# Substitutions in a minibinder against an Acidobacteriota universal stress protein

The target was a universal stress protein from an Acidobacteriota bacterium, possibly a single domain of it.

Target sequence: MRAEQPGRRAAMIRLQRILVPTDFSDSARHALTYGVSFAKEFEAELLLLHVVETIPVGYASDLFPVPMAEVFQEMSGYAKAELAKLGALAREKKVAVREMVTQGKPSAEIVRVAREETADMIVLGTHGTGILDKALFGSTTERVVRKAPCPVLTCRLAEHEFVED

Starting binder: GLEFLGEYTSPSGKRVRVYISAAYDEEEKVEIYSVEFVRVSDKGEEVVEFNYKKDNPEQIAKGELIIAGAIRHLLADN

The two are predicted to dock like this:
Amino acid sequence: MRAEQPGRRAAMIRLQRILVPTDFSDSARHALTYGVSFAKEFEAELLLLHVVETIPVGYASDLFPVPMAEVFQEMSGYAKAELAKLGALAREKKVAVREMVTQGKPSAEIVRVAREETADMIVLGTHGTGILDKALFGSTTERVVRKAPCPVLTCRLAEHEFVED
Amino acid sequence: GLEFLGEYTSPSGKRVRVYISAAYDEEEKVEIYSVEFVRVSDKGEEVVEFNYKKDNPEQIAKGELIIAGAIRHLLADN
Repeated sequence: MRAEQPGRRAAMIRLQRILVPTDFSDSARHALTYGVSFAKEFEAELLLLHVVETIPVGYASDLFPVPMAEVFQEMSGYAKAELAKLGALAREKKVAVREMVTQGKPSAEIVRVAREETADMIVLGTHGTGILDKALFGSTTERVVRKAPCPVLTCRLAEHEFVED
Repeated sequence: GLEFLGEYTSPSGKRVRVYISAAYDEEEKVEIYSVEFVRVSDKGEEVVEFNYKKDNPEQIAKGELIIAGAIRHLLADN
């Protein structure tokens, strides 16, 4: 659609906040390199988010939610420490960074935080099989793409490693 | 299907091919642009997908900035 004056709109549009969710995986680290690059280019703030997942694990605890709350608290503390390490790396590259830990369903929390923080884009890491892979339906990435209030960039790790030259 | 938009080349010879498609999402009742950037190197294929809502002017404007930034990032000599 080109009904509006593109040059005037472009001059008013800024990328001020870039949300980078992470599960601390290699694919998330790869996505972070894009997030840092964009934050540097556009002088944007990088929002690092880890979602502590609410999943029932390994016991008949459905009747006793208190143990799950304690597990989430411990995981939150660990996540904060890991996020601080990633934040320090990004700050070494002169990027403004905020670290956030929430709990819940990852796709829902990513979308919620993007709205609340008025993120201008989301950068995700994922494992993919190729161009526009429909097998992503039902994944965290697919749900974020469909529901996000802002554009989503998804970075795929291929079979070869991209960690080092 | 995918429509080829172009190929971008760095002075060092790196190449990025860009493809676009649009699809209607029945659940969210919205049309979504999907832009795919493909760069192949001896370290593997780097594929980045970018999605934004087709009928959202603010996302379109942001999308133009992000597309340019993604191409620059993929062509960089880092």

All structures were predicted, and every effect reported here reflects a computed assessment of the interface rather than a measurement.

## 1. Ile66→Leu

With Ile66→Leu in the binder's helix, the modelled interface deteriorated. Leucine kept isoleucine's hydrophobic contacts with target Phe38, Met121 and Pro151 and also reached Leu15, so the contacts did not explain the loss. The starting design remained the incumbent.

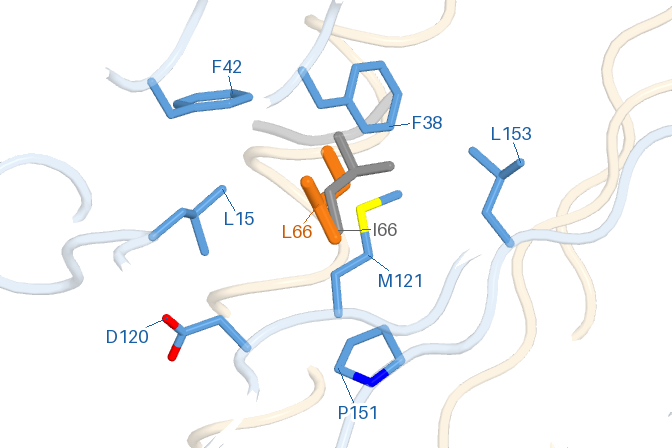
Ile66→Leu, with the old side chain gray, the new one orange and target residues, including Leu15, Phe38, Met121 and Pro151, blue. Dashes in these pictures mark polar contacts in a single prediction; the text goes by what most predictions agree on, which may be fewer bonds.

## 2. Glu46→Asp and Arg72→Lys

The binder carrying Glu46→Asp and Arg72→Lys was predicted to bind more weakly. Strand residue Glu46 had hydrogen-bonded to target His30 and Tyr34; the shorter aspartate lost these bonds and lay near the like-charged target Glu161. In the helix, Lys72 preserved the salt bridge to target Glu41. Position 46 seemed the likelier cause, although neither substitution was tested alone. Both were discarded.

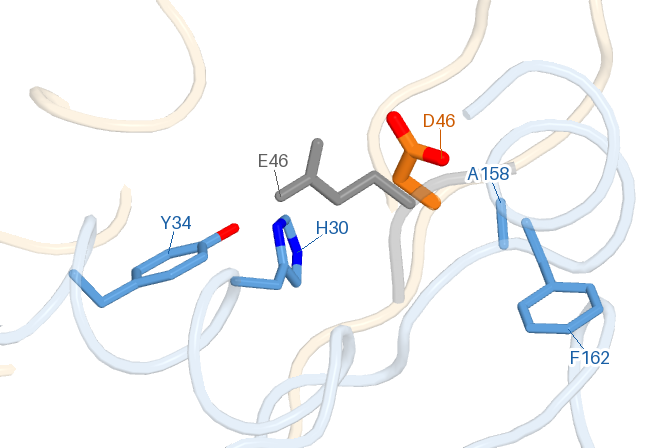
Glu46→Asp with target His30, Tyr34, Ala158 and Phe162.

## 3. Leu2→Ala and Glu58→Tyr

Leu2→Ala with Glu58→Tyr gave what was expected to be a weaker binder. Loop position 2 made no consistent target contact with either side chain, while Tyr58 in the helix gained one with target Ile13. The contacts offered no reason for the decline, and the pair was dropped.

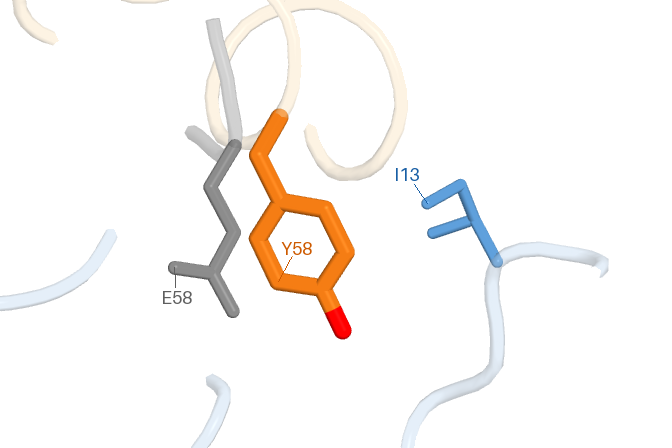
Glu58→Tyr with target Ile13.

## 4. Glu27→Gln

Glu27→Gln left the modelled interface about as good as before. The neutral amide in this binder loop still rested against target Arg146 but lost the salt bridge, suggesting that the charge was dispensable. The incumbent kept Glu27.

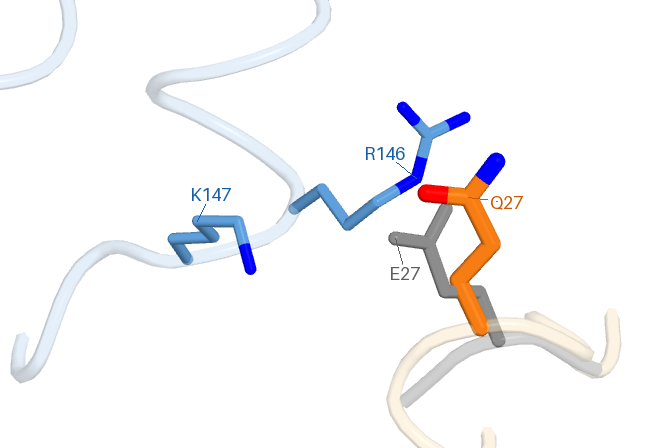
Glu27→Gln with target Arg146 and Lys147.

## 5. Gln59→Lys

After Gln59→Lys in the helix, the modelled interface improved. Glutamine had hydrogen-bonded to the backbone of target Pro149 and touched Cys150 and Pro151, whereas lysine only grazed Pro149. Elsewhere, binder Ile32 met target Arg146 and binder Ile66 met target Leu15, so the benefit may have been indirect. This design became the incumbent.

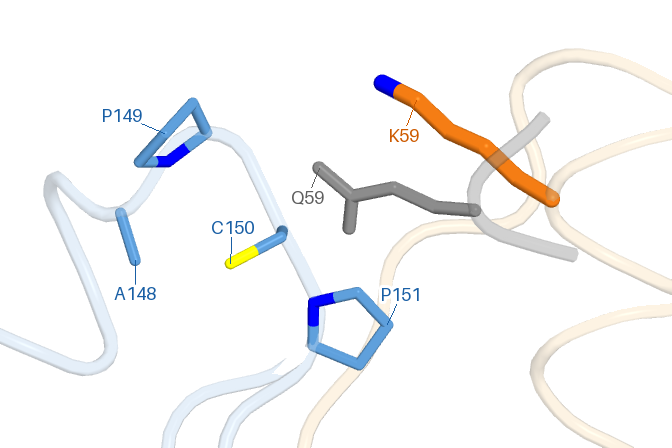
Gln59→Lys with target Ala148, Pro149, Cys150 and Pro151.

## 6. Asn51→Leu

Asn51→Leu was predicted to bind far more weakly. On the binder strand that paired with the target, leucine retained asparagine's contact with target Val145 and its backbone hydrogen bonding to Val152. However, binder Ile32 lost target Arg146, and binder Glu45 lost its backbone pairing with target Ala158. Leucine may have fitted poorly in this strand alignment, and Asn51 stayed.

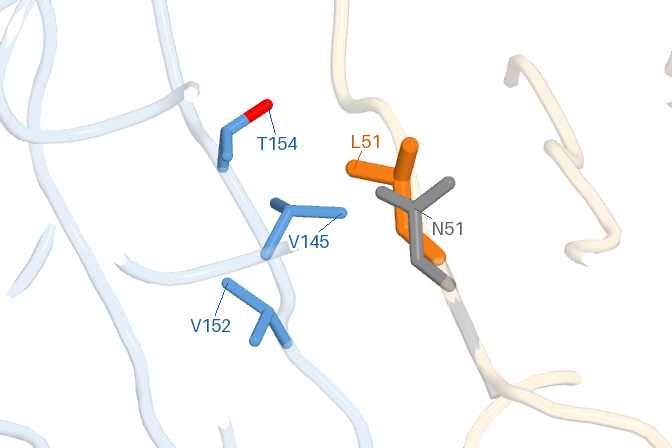
Asn51→Leu with target Val145, Val152 and Thr154.

## 7. Tyr52→His

Predicted binding was essentially unchanged by Tyr52→His. Either ring on this binder strand lay against target Pro151, so the smaller one apparently sufficed. Binder Lys59 gained a hydrogen bond to the target Pro149 backbone, while binder Phe50 lost contact with target Val152. The substitution was not adopted.

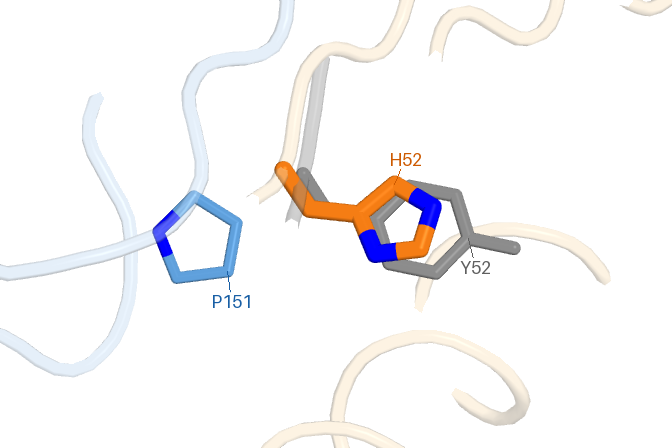
Tyr52→His with target Pro151.

## 8. Glu28→Asp

Shortening a loop side chain by Glu28→Asp made the modelled interface deteriorate. Aspartate kept the salt bridge to target Lys147 but no longer lay against Arg146. Binder Ile32 also lost that arginine, and binder Lys53 lost its hydrogen bond to the target Ala148 backbone. Reach probably mattered as well as charge, and Glu28 was retained.

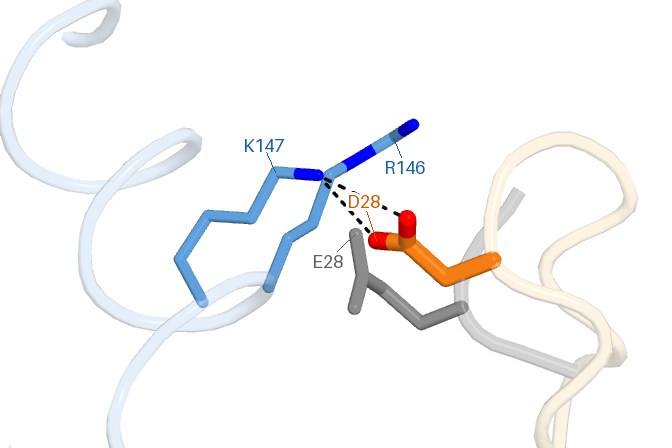
Glu28→Asp with target Arg146 and Lys147.

## 9. Lys62→His

The Lys62→His variant was expected to be a weaker binder. From the helix, lysine had touched target Leu15 and formed a salt bridge with Asp120. Histidine contacted target Ile13, Leu15 and Asp120 and hydrogen-bonded to the Arg14 backbone, but this largely neutral ring evidently could not make up for the lost ion pair. The incumbent stood.

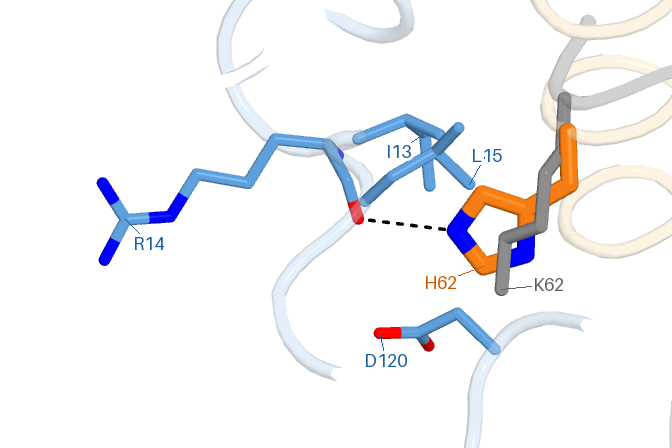
Lys62→His with target Ile13, Arg14, Leu15 and Asp120.

## 10. Glu49→Ala

The modelled interface deteriorated with Glu49→Ala. Backbone hydrogen bonding between this strand position and target Thr154 persisted, leaving no obvious explanation in the contacts. Glutamate was kept.

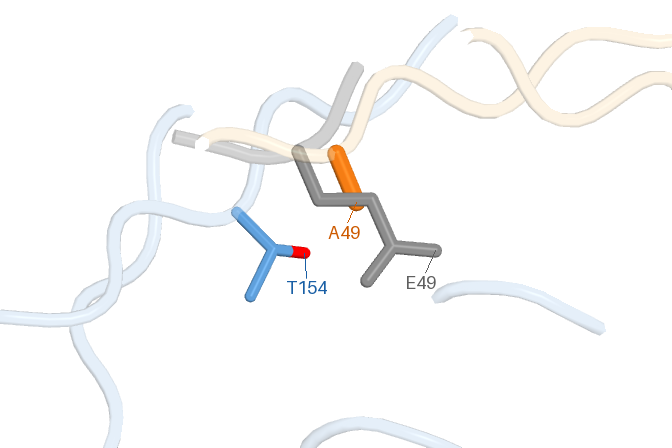
Glu49→Ala with target Thr154.

## 11. Ile66→Leu

Ile66→Leu, now made alongside Lys59, was predicted to bind much more weakly than the incumbent. Both isomers touched target Leu15, Phe38, Met121 and Pro151, and small gains elsewhere did not compensate. Together with trial 1, this suggested that the hydrophobic patch preferred isoleucine's β-branched shape, which was retained.

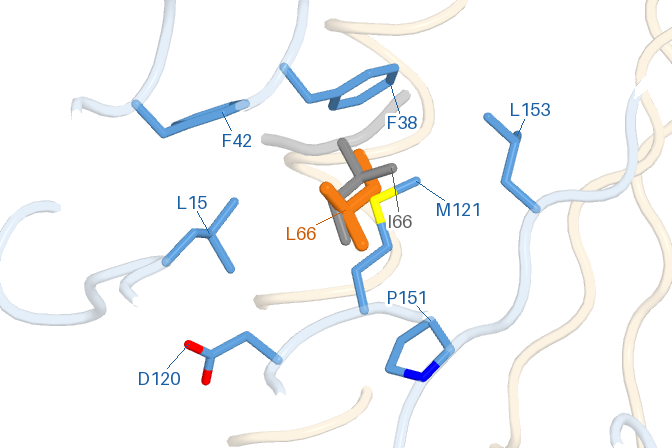
Ile66→Leu with target Leu15, Phe38, Met121 and Pro151.

## 12. Phe50→Thr

Phe50→Thr yielded a design expected to be a stronger binder. Phenylalanine had covered target Pro151, Val152 and Leu153; threonine gave up those contacts and hydrogen-bonded to the Val152 backbone. Target Leu15 was now met by binder Leu65 instead of Ile66, and binder Ile32 lost target Arg146. A small, strand-favoring polar residue may have suited the target's strand edge better than a bulky ring. Thr50 joined Lys59 in the new incumbent.

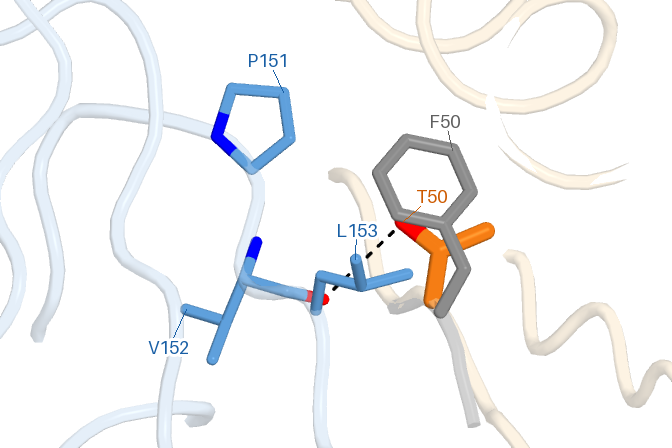
Phe50→Thr with target Pro151, Val152 and Leu153.

## 13. Glu28→Arg and Leu65→Ile

Combining Glu28→Arg with Leu65→Ile weakened predicted binding. Arg28 hydrogen-bonded to the target Arg146 backbone, but replaced the salt bridge to Lys147 with positive charge beside both basic residues. Binder Glu27 also lost its salt bridge to Arg146. In the helix, Ile65 kept target Leu15 and Phe42 but lost Ile13. Repulsion, poorer packing or both could have been responsible, and neither substitution was kept.

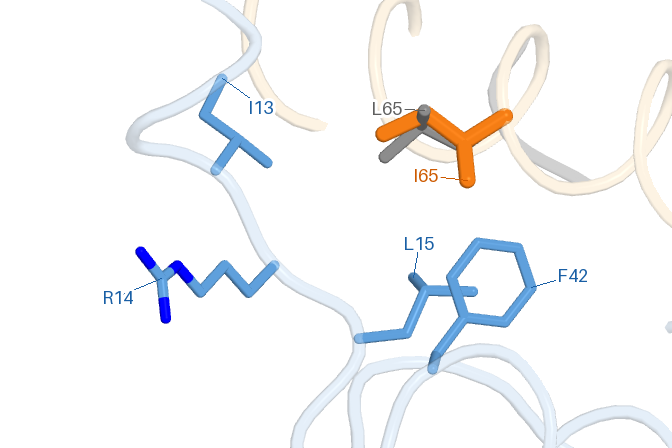
Leu65→Ile with target Ile13, Arg14, Leu15 and Phe42.

## 14. Ala76→Arg

Ala76→Arg made no appreciable difference to the modelled interface. Alanine, near the binder's C-terminus, had no stable target contact, and arginine merely brushed target Ser37, consistent with a peripheral position. The incumbent was unchanged.

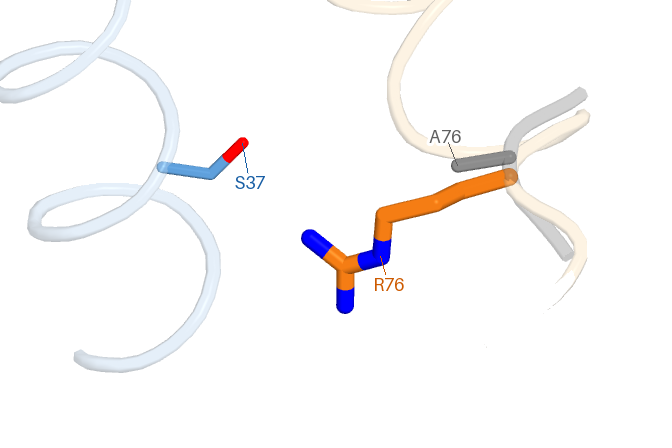
Ala76→Arg with target Ser37.

## 15. Glu49→Ala and Asn51→Leu

With Glu49→Ala and Asn51→Leu together, the binder was predicted to bind more tightly. The pose shifted, and the strand pairing slid by one residue: target Arg156 paired with binder Val48 instead of Val47, Thr154 with Thr50 instead of position 49, and Val152 with Tyr52 instead of position 51. Ala49 gave up glutamate's salt bridge to target Arg156 and touched Tyr34, while Leu51 moved from target Val145 to Leu153. Binder Glu46 lost its hydrogen bonds to target His30 and Tyr34.

The new alignment plausibly rewarded nonpolar side chains at both positions. Each substitution had been unfavorable alone, but those trials preceded Thr50, which may also have enabled the shift. Both entered the incumbent.

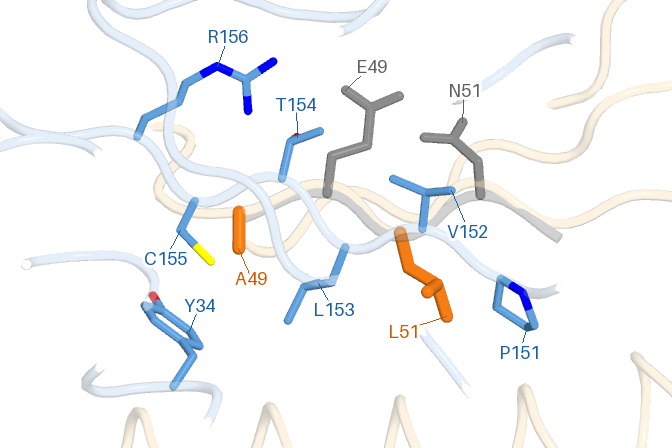
Glu49→Ala and Asn51→Leu with target Tyr34 and Pro151 through Arg156.

## 16. Glu27→Lys

Reversing a loop charge with Glu27→Lys left predicted binding about level. The salt bridge to target Arg146 gave way to neighboring like charges, supporting the inference from trial 4 that this ion pair contributed little. Glu27 stayed.

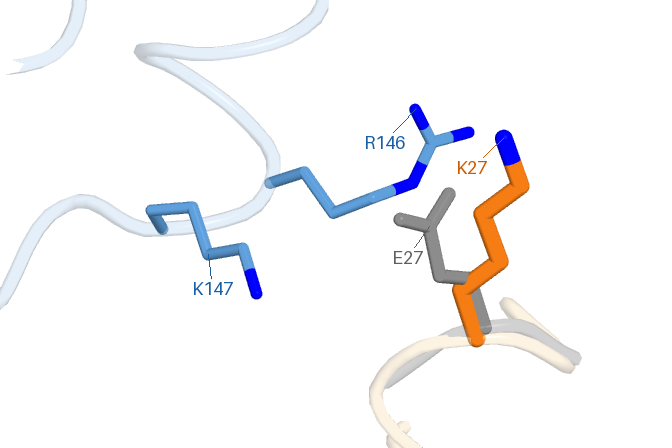
Glu27→Lys with target Arg146 and Lys147.

## 17. Glu36→Pro

The modelled interface held steady with Glu36→Pro. This binder strand position exchanged contact with target Ile131 for Leu132, and binder Ile32 regained target Arg146. These shifts apparently offered no net benefit, and proline was not adopted.

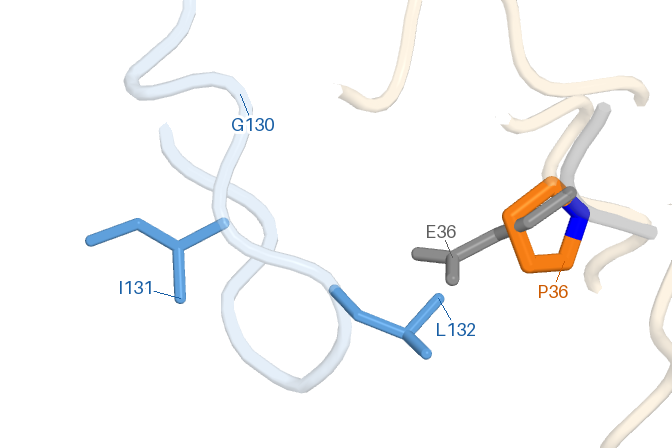
Glu36→Pro with target Gly130, Ile131 and Leu132.

## What the predictions favored

The best design came from trial 15 and carried Glu49→Ala, Phe50→Thr, Asn51→Leu and Gln59→Lys. Its interface was confidently modelled, and it was expected to be a much stronger binder than the starting design.

Final binder: GLEFLGEYTSPSGKRVRVYISAAYDEEEKVEIYSVEFVRVSDKGEEVVATLYKKDNPEKIAKGELIIAGAIRHLLADN

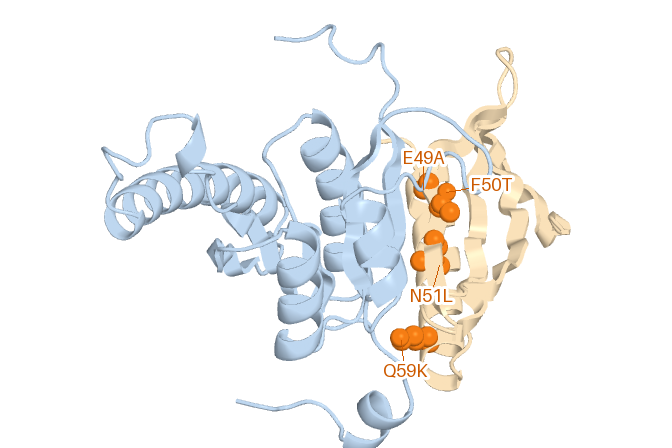
The whole final complex, with the target pale blue, the binder pale orange and side chains that differ from the start as orange spheres.

The predictions favored a binder strand pairing through Val48, Thr50 and Tyr52 with target Val152 to Arg156. In that alignment, nonpolar Ala49 and Leu51 faced target Tyr34 and Leu153. They helped as a pair with threonine at 50, and were unfavorable singly with phenylalanine there.

On the binder's helix, the predictions favored isoleucine at 66 against target Leu15, Phe38, Met121 and Pro151, a positive side chain at 62 for target Asp120, and lysine over glutamine at 59. Binder Leu65 against target Ile13 and Phe42, and Arg72 opposite target Glu41, also persisted, though neither was varied alone. The binder's acidic loop met target Arg146 and Lys147, with glutamate preferred at 28, whereas position 27 tolerated neutral or positive residues.

The models argued against leucine at 66, histidine at 62, a shorter acid or possibly a positive charge at 28, and treating added contacts as sufficient evidence of a better interface.